# Nanobody designs against a Spirochaetia CAP domain-containing protein

Target, a CAP domain-containing protein from Spirochaetia (possibly one domain of it): MRRFLLLLLLISLGCQSAEPREKKVTVNPDATPHPSDSNVPQTPVQPQVADQTIRLNAQEAKFVELVNAYRIKVGCPALILDPTLEKLARNHSRDMATRDFFSHTNPDGQSPFDRMRAAGIRYSHAAENIAHGQRTAQEVLQSWLNSAGHKKNIENCKLRYHGIGFYDVTNHWTHVFATFR

Starting nanobody binder, numbered sequentially along the chain: QVQLVESGGGSVQAGGSLRLSCAASGQTRRVLVMGWFRQAPGKEREGVAALNWILGSTYYADSVKGRFTVSLDNAKNTVYLQMNSLKPEDTALYYCAASEKWINRILNPKLYDYWGQGTQVTVSA

The predicted pose of the binder on its target:
């Protein structure tokens, strides 16, 4: 059920060997429900404190505004920022930059879903979009909406919560989605 | 598929006004941009005015700025082109176009996926 699609803005010093790169993973809404069966006793009920402050940088804040304008236009509820998903998104963007990889799966073999479970998230639906090279929220949203697979994640009305991570040193983006159980 | 139907064309004297309508039907929720284009006989199709639904922004060719206004009625899935202070050089076949893609060069007709049949605007001196 995982699909990987590569999108990369061409960032070059006059030699472009890189193609656009973006990748997505999605849980098909009509597929078998994603098992939350981590057999590890999870503490699934510790809600994040509602008053925990999420501090977005300017591009992350603009992205939240724009992506929710799109969601409302297509008839989906606005996505709700979650502090844990935000941290996961930012950490993955930084990890891709610092360990020099571009993938949903990190060098430790963890998928986005593994990272969510390790953070204590139990979900019924989850997805991730990544990108590299786009300098602004408008550019990255444009790229994802111009890609059928990434657009499908953004249009999935069953996804309710999100986090957005922009590592502005290298222009790495991670957008994670979940619906909690 | 998206279907586009233009209306409101006609003949008018210079200085007059017309309002064009473009009704969109079908799978319209995913349309991100809509625009008005025109083609005079023997000329290439050119962008007139367009809008981006996510940014809420409107764009105009220099030749029509201040005279034409593009607007959107979300409830009716209809885009309008209000044309004021019309000039004989505005005479053309006017097309509505739409795309499910986010377009940066929004007045470039080659970037649009869906087209209406066109409506004639004739401005006499």
């Amino acid at each position: 059920m995982r699909r990987f699609l590569l999108l990369l803005l061409l960032i070059s010093l006059g030699c472009q060997s890189a193609e656009p790169r973006e990748k997505k993973v999605t849980v098909n809404p009509d597929a078998t429900p994603h098992p939350s069966d981590s057999n590890v006793p999870q503490t699934p009920v510790q809600p994040q404190v509602a008053d925990q402050t999420i501090r977005l940088n300017a591009q992350e804040a603009k992205f939240v505004e724009l992506v929710n304008a799109y969601r409302i236009k297509v008839g989906c509820p606005a996505l709700i920022l979650d502090p844990t998903l935000e941290k996961l998104a930012r950490n993955h963007s930084r990890d891709m930059a610092t360990r020099d990889f571009f993938s949903h799966t990190n060098p430790d073999g963890q998928s986005p879903f593994d990272r969510m479970r390790a953070a204590g998230i139990r979900y019924s639906h989850a997805a991730e979009n990544i990108a590299h090279g786009q300098r602004t929220a408008q550019e990255v949203l444009q790229s994802w909406l111009n890609s059928a697979g990434h657009k499908k994640n953004i249009e999935n009305c069953k996804l309710r919560y999100h986090g957005i991570g922009f590592y502005d040193v290298t222009n790495h983006w991670t957008h994670v989605f979940a619906t909690f159980r | 598929q998206v279907q586009l139907v233009e209306s409101g064309g006609g003949s008018v004297q210079a200085g007059g006004s017309l309002r064009l309508s473009c009704a969109a039907s079908g799978q319209t929720r995913r349309v991100l941009v809509m625009g008005w284009f025109r083609q005079a006989p023997g000329k290439e199709r050119e962008g007139v005015a367009a809008l981006n639904w996510i940014l809420g922004s409107t764009y105009y060719a220099d030749s029509v700025k201040g005279r034409f206004t593009v607007s959107l009625d979300n409830a009716k899935n209809t885009v309008y082109l209000q044309m004021n202070s019309l000039k004989p050089e505005d005479t053309a076949l006017y097309y509505c176009a739409a795309s499910e893609k986010w377009i940066n060069r929004i007045l470039n007709p080659k970037l649009y996926d869906y087209w209406g049949q066109g409506t004639q605007v004739t401005v006499s001196a």

All structures and binding effects were predicted, and none of the binders was made or tested.

## 1. I54L/N104Q

The starting nanobody was the first parent sequence. Its I54 (CDR2) lay against target A69 and Y70, and its N104 (CDR3) hydrogen-bonded to target Q142. With I54L/N104Q, predicted binding was weaker, and no reliable pose emerged. Both edits preserved chemical character, suggesting that branching or length mattered at one or both sites.

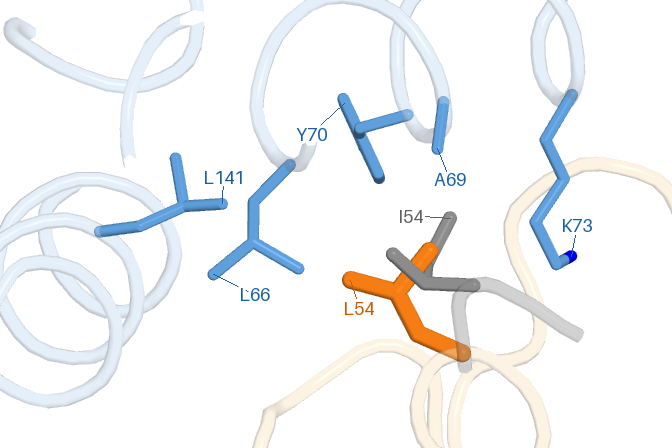
I54L near target A69, Y70 and K73, with the old side chain gray, the new one orange and target residues blue. These views use one predicted model apiece and draw its polar contacts as dashes; the discussion ignores those that don't recur across predictions.

## 2. R29D/I54W

R29D replaced a CDR1 arginine that touched target V74 and made a backbone hydrogen bond to target K73, while I54W altered the contact with target A69 and Y70. The design scored far below the parent sequence. Its placement was uncertain, but an indole may have been too large against that helix.

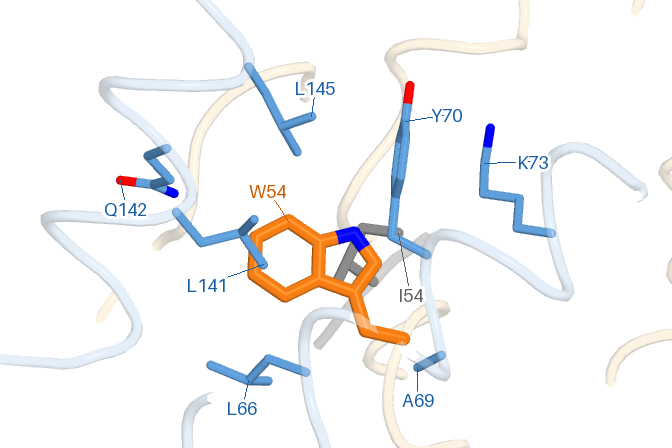
I54W beside target A69, Y70, K73 and L141.

## 3. V31A

Binder V31 (CDR1) hydrogen-bonded to target K73 through its backbone. V31A was predicted to destabilize the complex and gave no dependable pose. Alanine retains the same backbone groups, so the branched side chain may have helped hold the loop in shape.

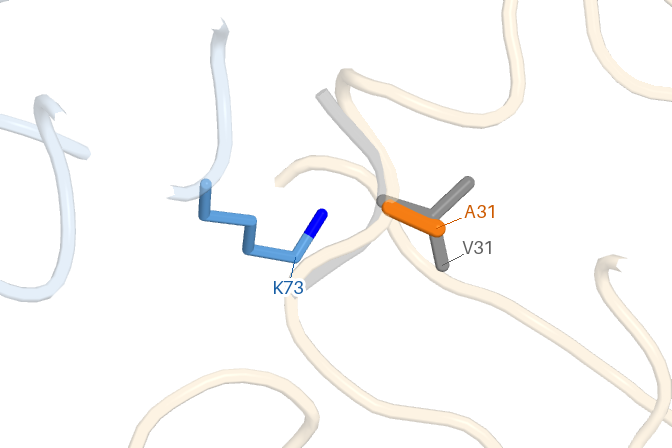
V31A and target K73, with the variant laid onto the earlier pose.

## 4. R29K/L32M

This design combined R29K, next to target K73 and V74, with L32M, where the CDR1 leucine met target Y70 and L145. It was expected to be a weaker binder and could not be placed with confidence. Preserving positive charge and hydrophobicity was apparently not enough.

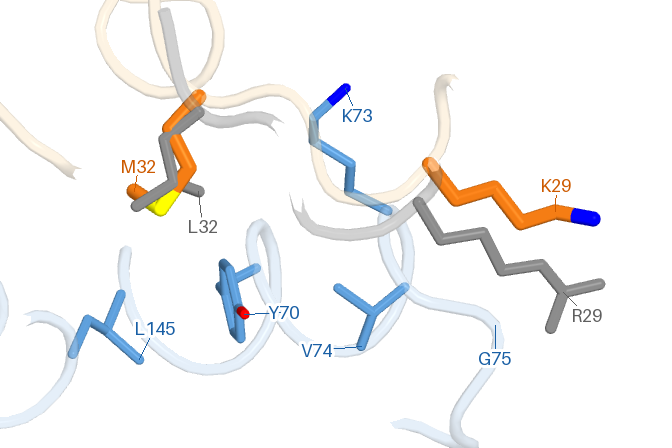
R29K/L32M with target Y70, K73, V74 and L145.

## 5. L55V/N104Y

L55V shortened a CDR2 residue resting on target Q138, and N104Y replaced the amide bonded to target Q142. Predicted binding was much weaker, with no clear pose. Valine may have lacked reach, or tyrosine may have crowded a site suited to a small polar group.

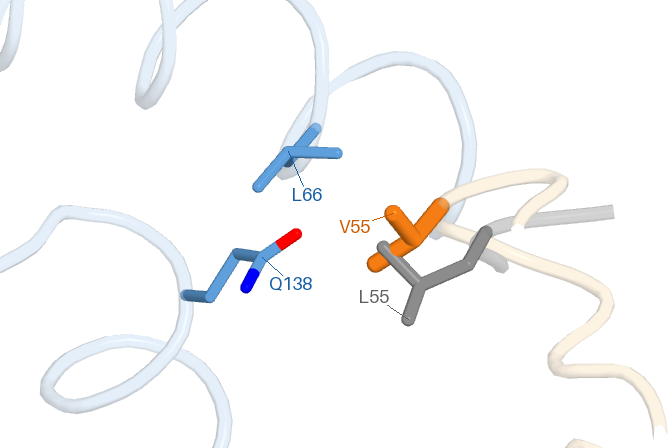
L55V near target L66 and Q138.

## 6. R29W

R29W alone changed the binder residue touching target K73 and V74. The design scored below the parent sequence, and its binding mode was unresolved. A rigid aromatic ring probably fitted this helix end less well than the flexible, charged arginine.

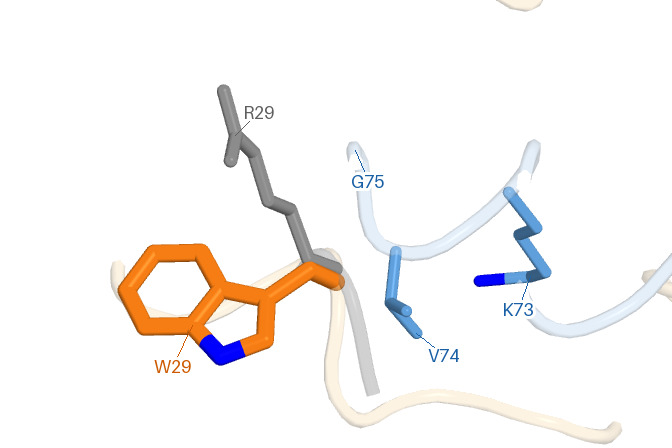
R29W laid onto the earlier pose beside target K73, V74 and G75.

## 7. W53E

Binder W53 (CDR2) leaned on target K73. W53E was predicted to stabilize the complex, and this design became the parent sequence. The glutamate kept the contact and added a salt bridge to the lysine. Charge pairing probably helped, although removing the bulky indole may also have contributed.

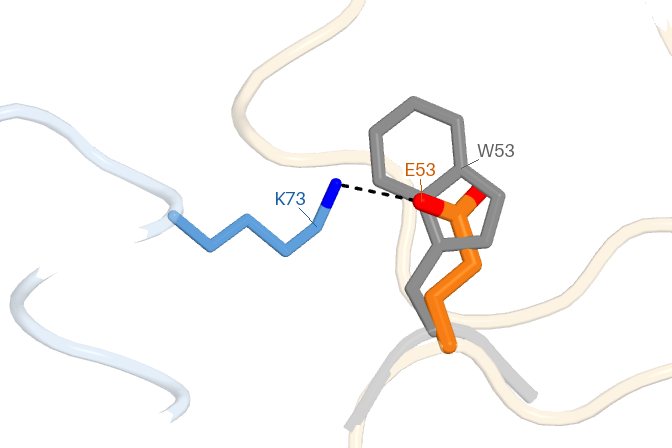
W53E beside target K73.

## 8. R29T/L32M

R29T and L32M were combined in the new parent sequence, where R29 still contacted target K73 and V74, and L32 touched target Y70. Predicted binding was weaker. In a shifted pose, T29 kept the backbone bond but lost V74, while M32 reached target L145 as well as Y70. The added contact may not have offset the loss of arginine's reach.

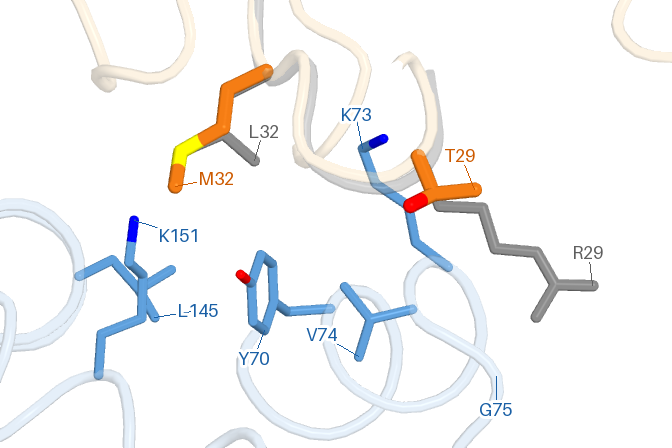
R29T/L32M with target Y70, K73, V74 and L145.

## 9. E53L/G56R

E53L removed the glutamate paired with target K73, and G56R replaced a CDR2 glycine that had no lasting target contact. The design was expected to be a stronger binder and became the parent sequence.

L53 only grazed K73, and R56 found no steady partner, but the pose moved. Binder L32 and I54 gained contact with target K73, and binder L55 with target Q142. Binder R30 lost its salt bridge to target E155, L55 left target L66, and W102 left target Q138. Repacking around the lysine's aliphatic stem may have outweighed these losses, though neither edit could be credited alone.

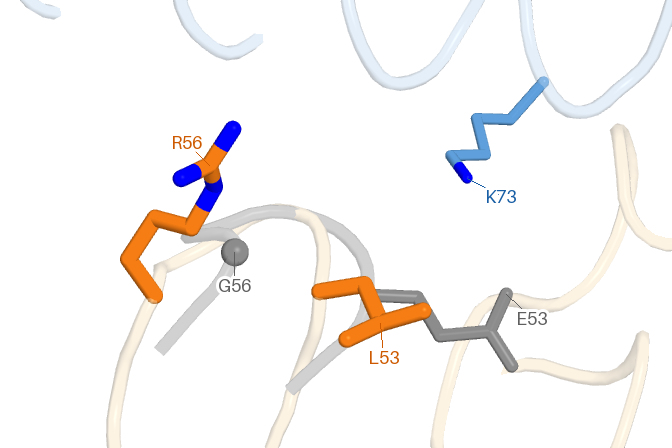
E53L/G56R and target K73.

## 10. L32Y/I54F

L32Y and I54F introduced aromatic rings where both binder residues touched target Y70 and K73, and I54 also touched A69. The pair was predicted to destabilize the complex severely. No trustworthy pose was found, and one or both rings may have overfilled this shared surface.

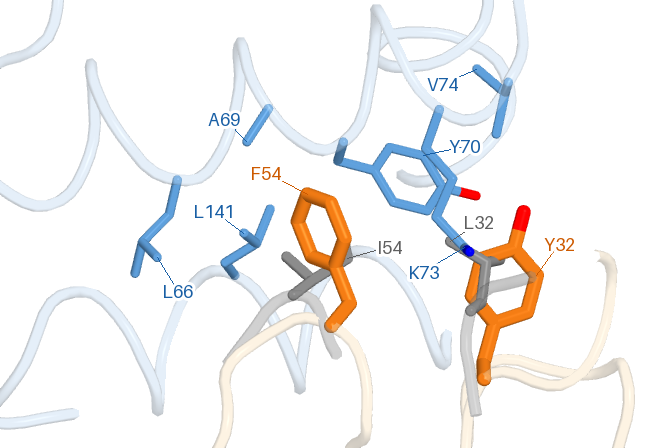
L32Y/I54F around target A69, Y70 and K73.

## 11. R30S/N104T

R30S shortened a CDR1 arginine that brushed target K73, V74 and G75. N104T replaced an asparagine that now lay against target N146 and hydrogen-bonded to it. The design scored below the parent sequence. S30 only skimmed K73, and T104 barely reached N146, so the missing hydrogen bond was a plausible cause.

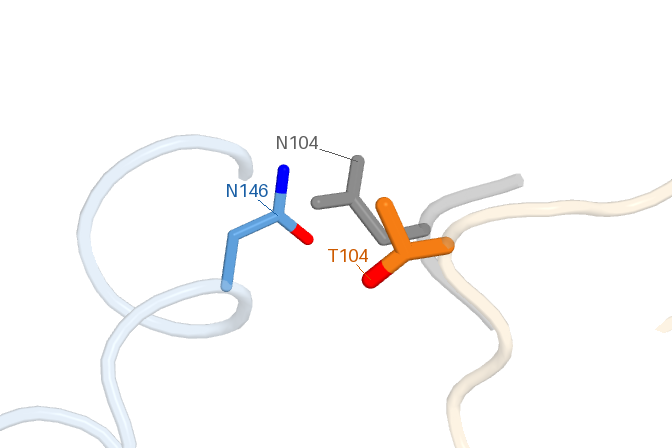
N104T beside target N146.

## 12. S99D

Binder S99 (CDR3) had no persistent target contact. With S99D, predicted binding was weaker. The aspartate also found no partner, yet the pose shifted. Binder R29, R30 and W102 regained target V74, E155 and Q138, respectively, while binder L32, I54 and L55 lost target K73, A69 and Q142. The effect was probably indirect, partly undoing the repacking of design 9.

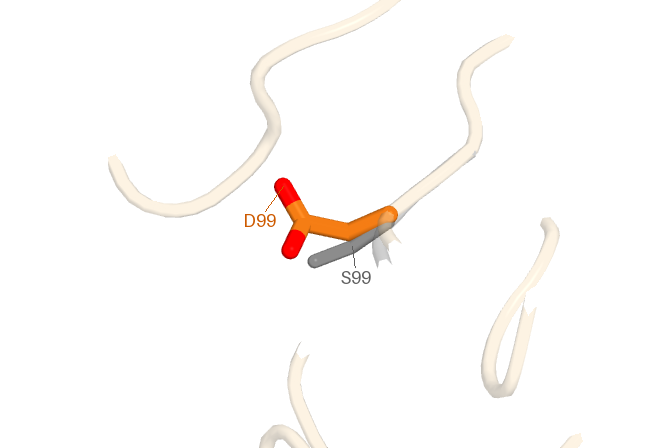
S99D, with the old binder laid onto the new pose and no target residue close enough to draw.

## 13. L55G/W102D

L55G removed the side chain resting on target Q138 and Q142. W102D replaced the CDR3 tryptophan that covered target Y70, Q142 and L145 and hydrogen-bonded to N146. The design was expected to be a far weaker binder and had no well-defined pose. Losing so much nonpolar surface was the likely reason.

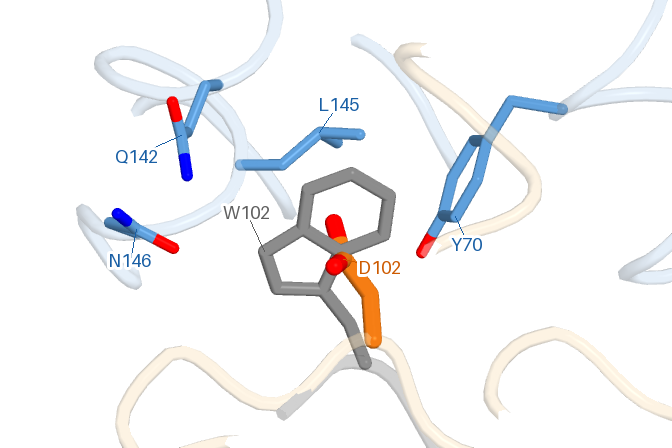
W102D laid onto the earlier pose near target Y70, Q142, L145 and N146.

## 14. L32I/E100L

L32I altered the branching of the residue against target Y70 and K73, and E100L changed a CDR3 position with no regular target contact. The design scored above the parent sequence and replaced it. I32 kept both contacts, L100 made no steady ones, and binder R30 settled against target K73. A better CDR1 fit or an indirect CDR3 effect was possible, but the contacts did not distinguish them.

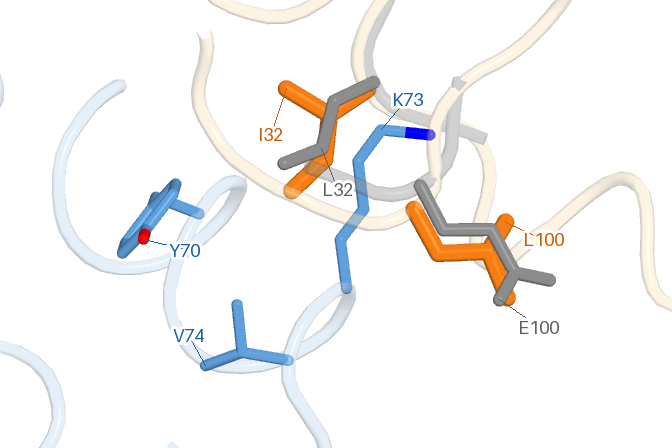
L32I/E100L with target Y70, K73 and V74.

## 15. V31I/K110D

V31I enlarged a residue whose backbone bonded to target K73, while K110D reversed a CDR3 charge with no steady target partner. Predicted binding was essentially unchanged, and the parent sequence was retained. I31 kept the bond and D110 remained unengaged. Isoleucine, β-branched like valine, may have supported the loop similarly.

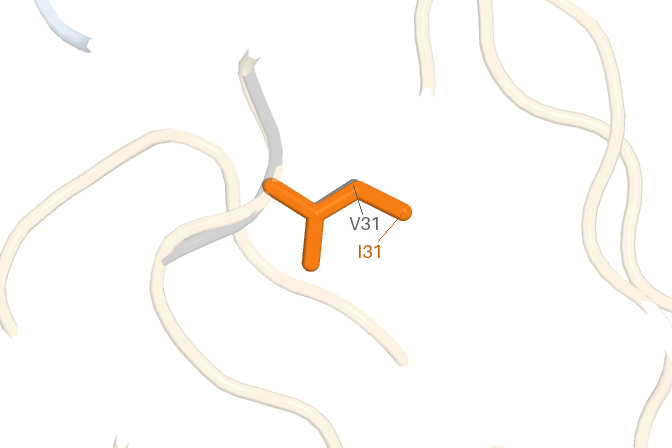
V31I, with no target residue close enough to draw.

## 16. L55E

L55E placed a carboxylate where the binder leucine lay across target Q138 and Q142. The edit was predicted to destabilize the complex greatly and left the pose undetermined. Although both glutamines are polar, leucine probably packed on their aliphatic portions, where a charge would be costly to bury.

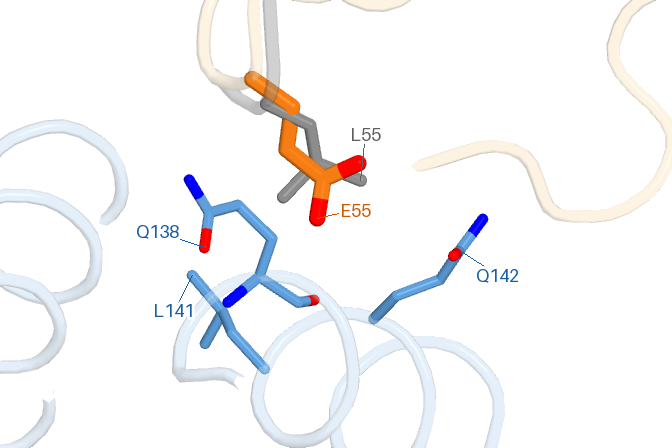
L55E laid onto the earlier pose beside target Q138, L141 and Q142.

## 17. R30K/I54F

R30K replaced an arginine that rested on target K73 and hydrogen-bonded to its backbone. I54F changed the residue against target A69, Y70 and K73. The design scored far below the parent sequence, without a credible pose. Ring bulk at position 54 was again suspect, although lysine may also have failed to reproduce arginine's bond.

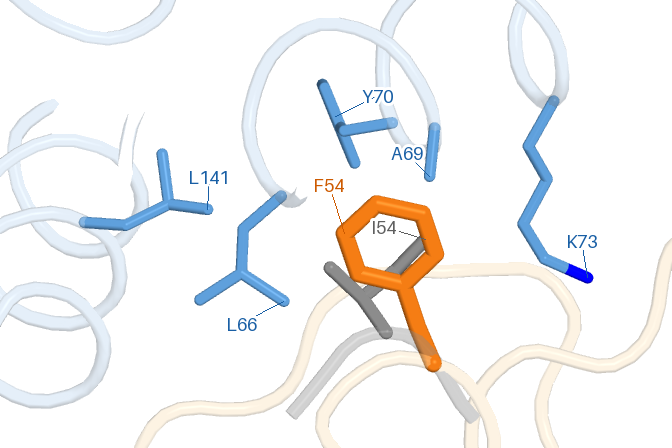
I54F near target A69, Y70 and K73.

## Final design and target preferences

Design 14, carrying L32I/W53L/G56R/E100L, was the best overall and scored far above the starting nanobody: QVQLVESGGGSVQAGGSLRLSCAASGQTRRVIVMGWFRQAPGKEREGVAALNLILRSTYYADSVKGRFTVSLDNAKNTVYLQMNSLKPEDTALYYCAASLKWINRILNPKLYDYWGQGTQVTVSA

Its interface was confidently predicted. In this model, binder R56 formed a salt bridge with target E65 while lying near the like-charged target K62, and binder Y59 hydrogen-bonded to target Q142.

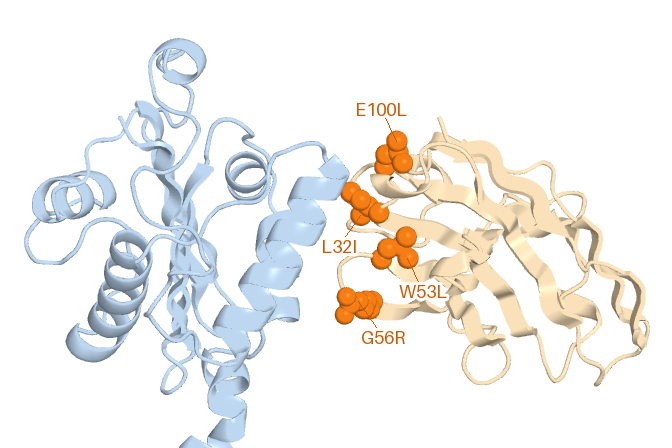
The final complex, with the target pale blue, the binder pale orange and side chains that differ from the start as orange spheres.

The predictions favored a binder spanning two helical patches on the target. At A69, Y70 and K73, they favored branched aliphatic side chains, binder I32 and I54, along with hydrogen bonds to K73 from binder R29, R30 and V31. Arginine was preferred at position 29 and a β-branched residue at 31, while a salt bridge from position 53 was dispensable.

At target Q138, Q142, L145 and N146, they favored leucine at binder position 55, a large aromatic at 102 that also reached target Y70, and a short hydrogen-bonding amide at 104. They disfavored tryptophan at 29, alanine at 31 and acidic residues at 55 or 99. Aromatics at 32 or 54 and loss of W102 also appeared best avoided, although these were seen only in paired edits.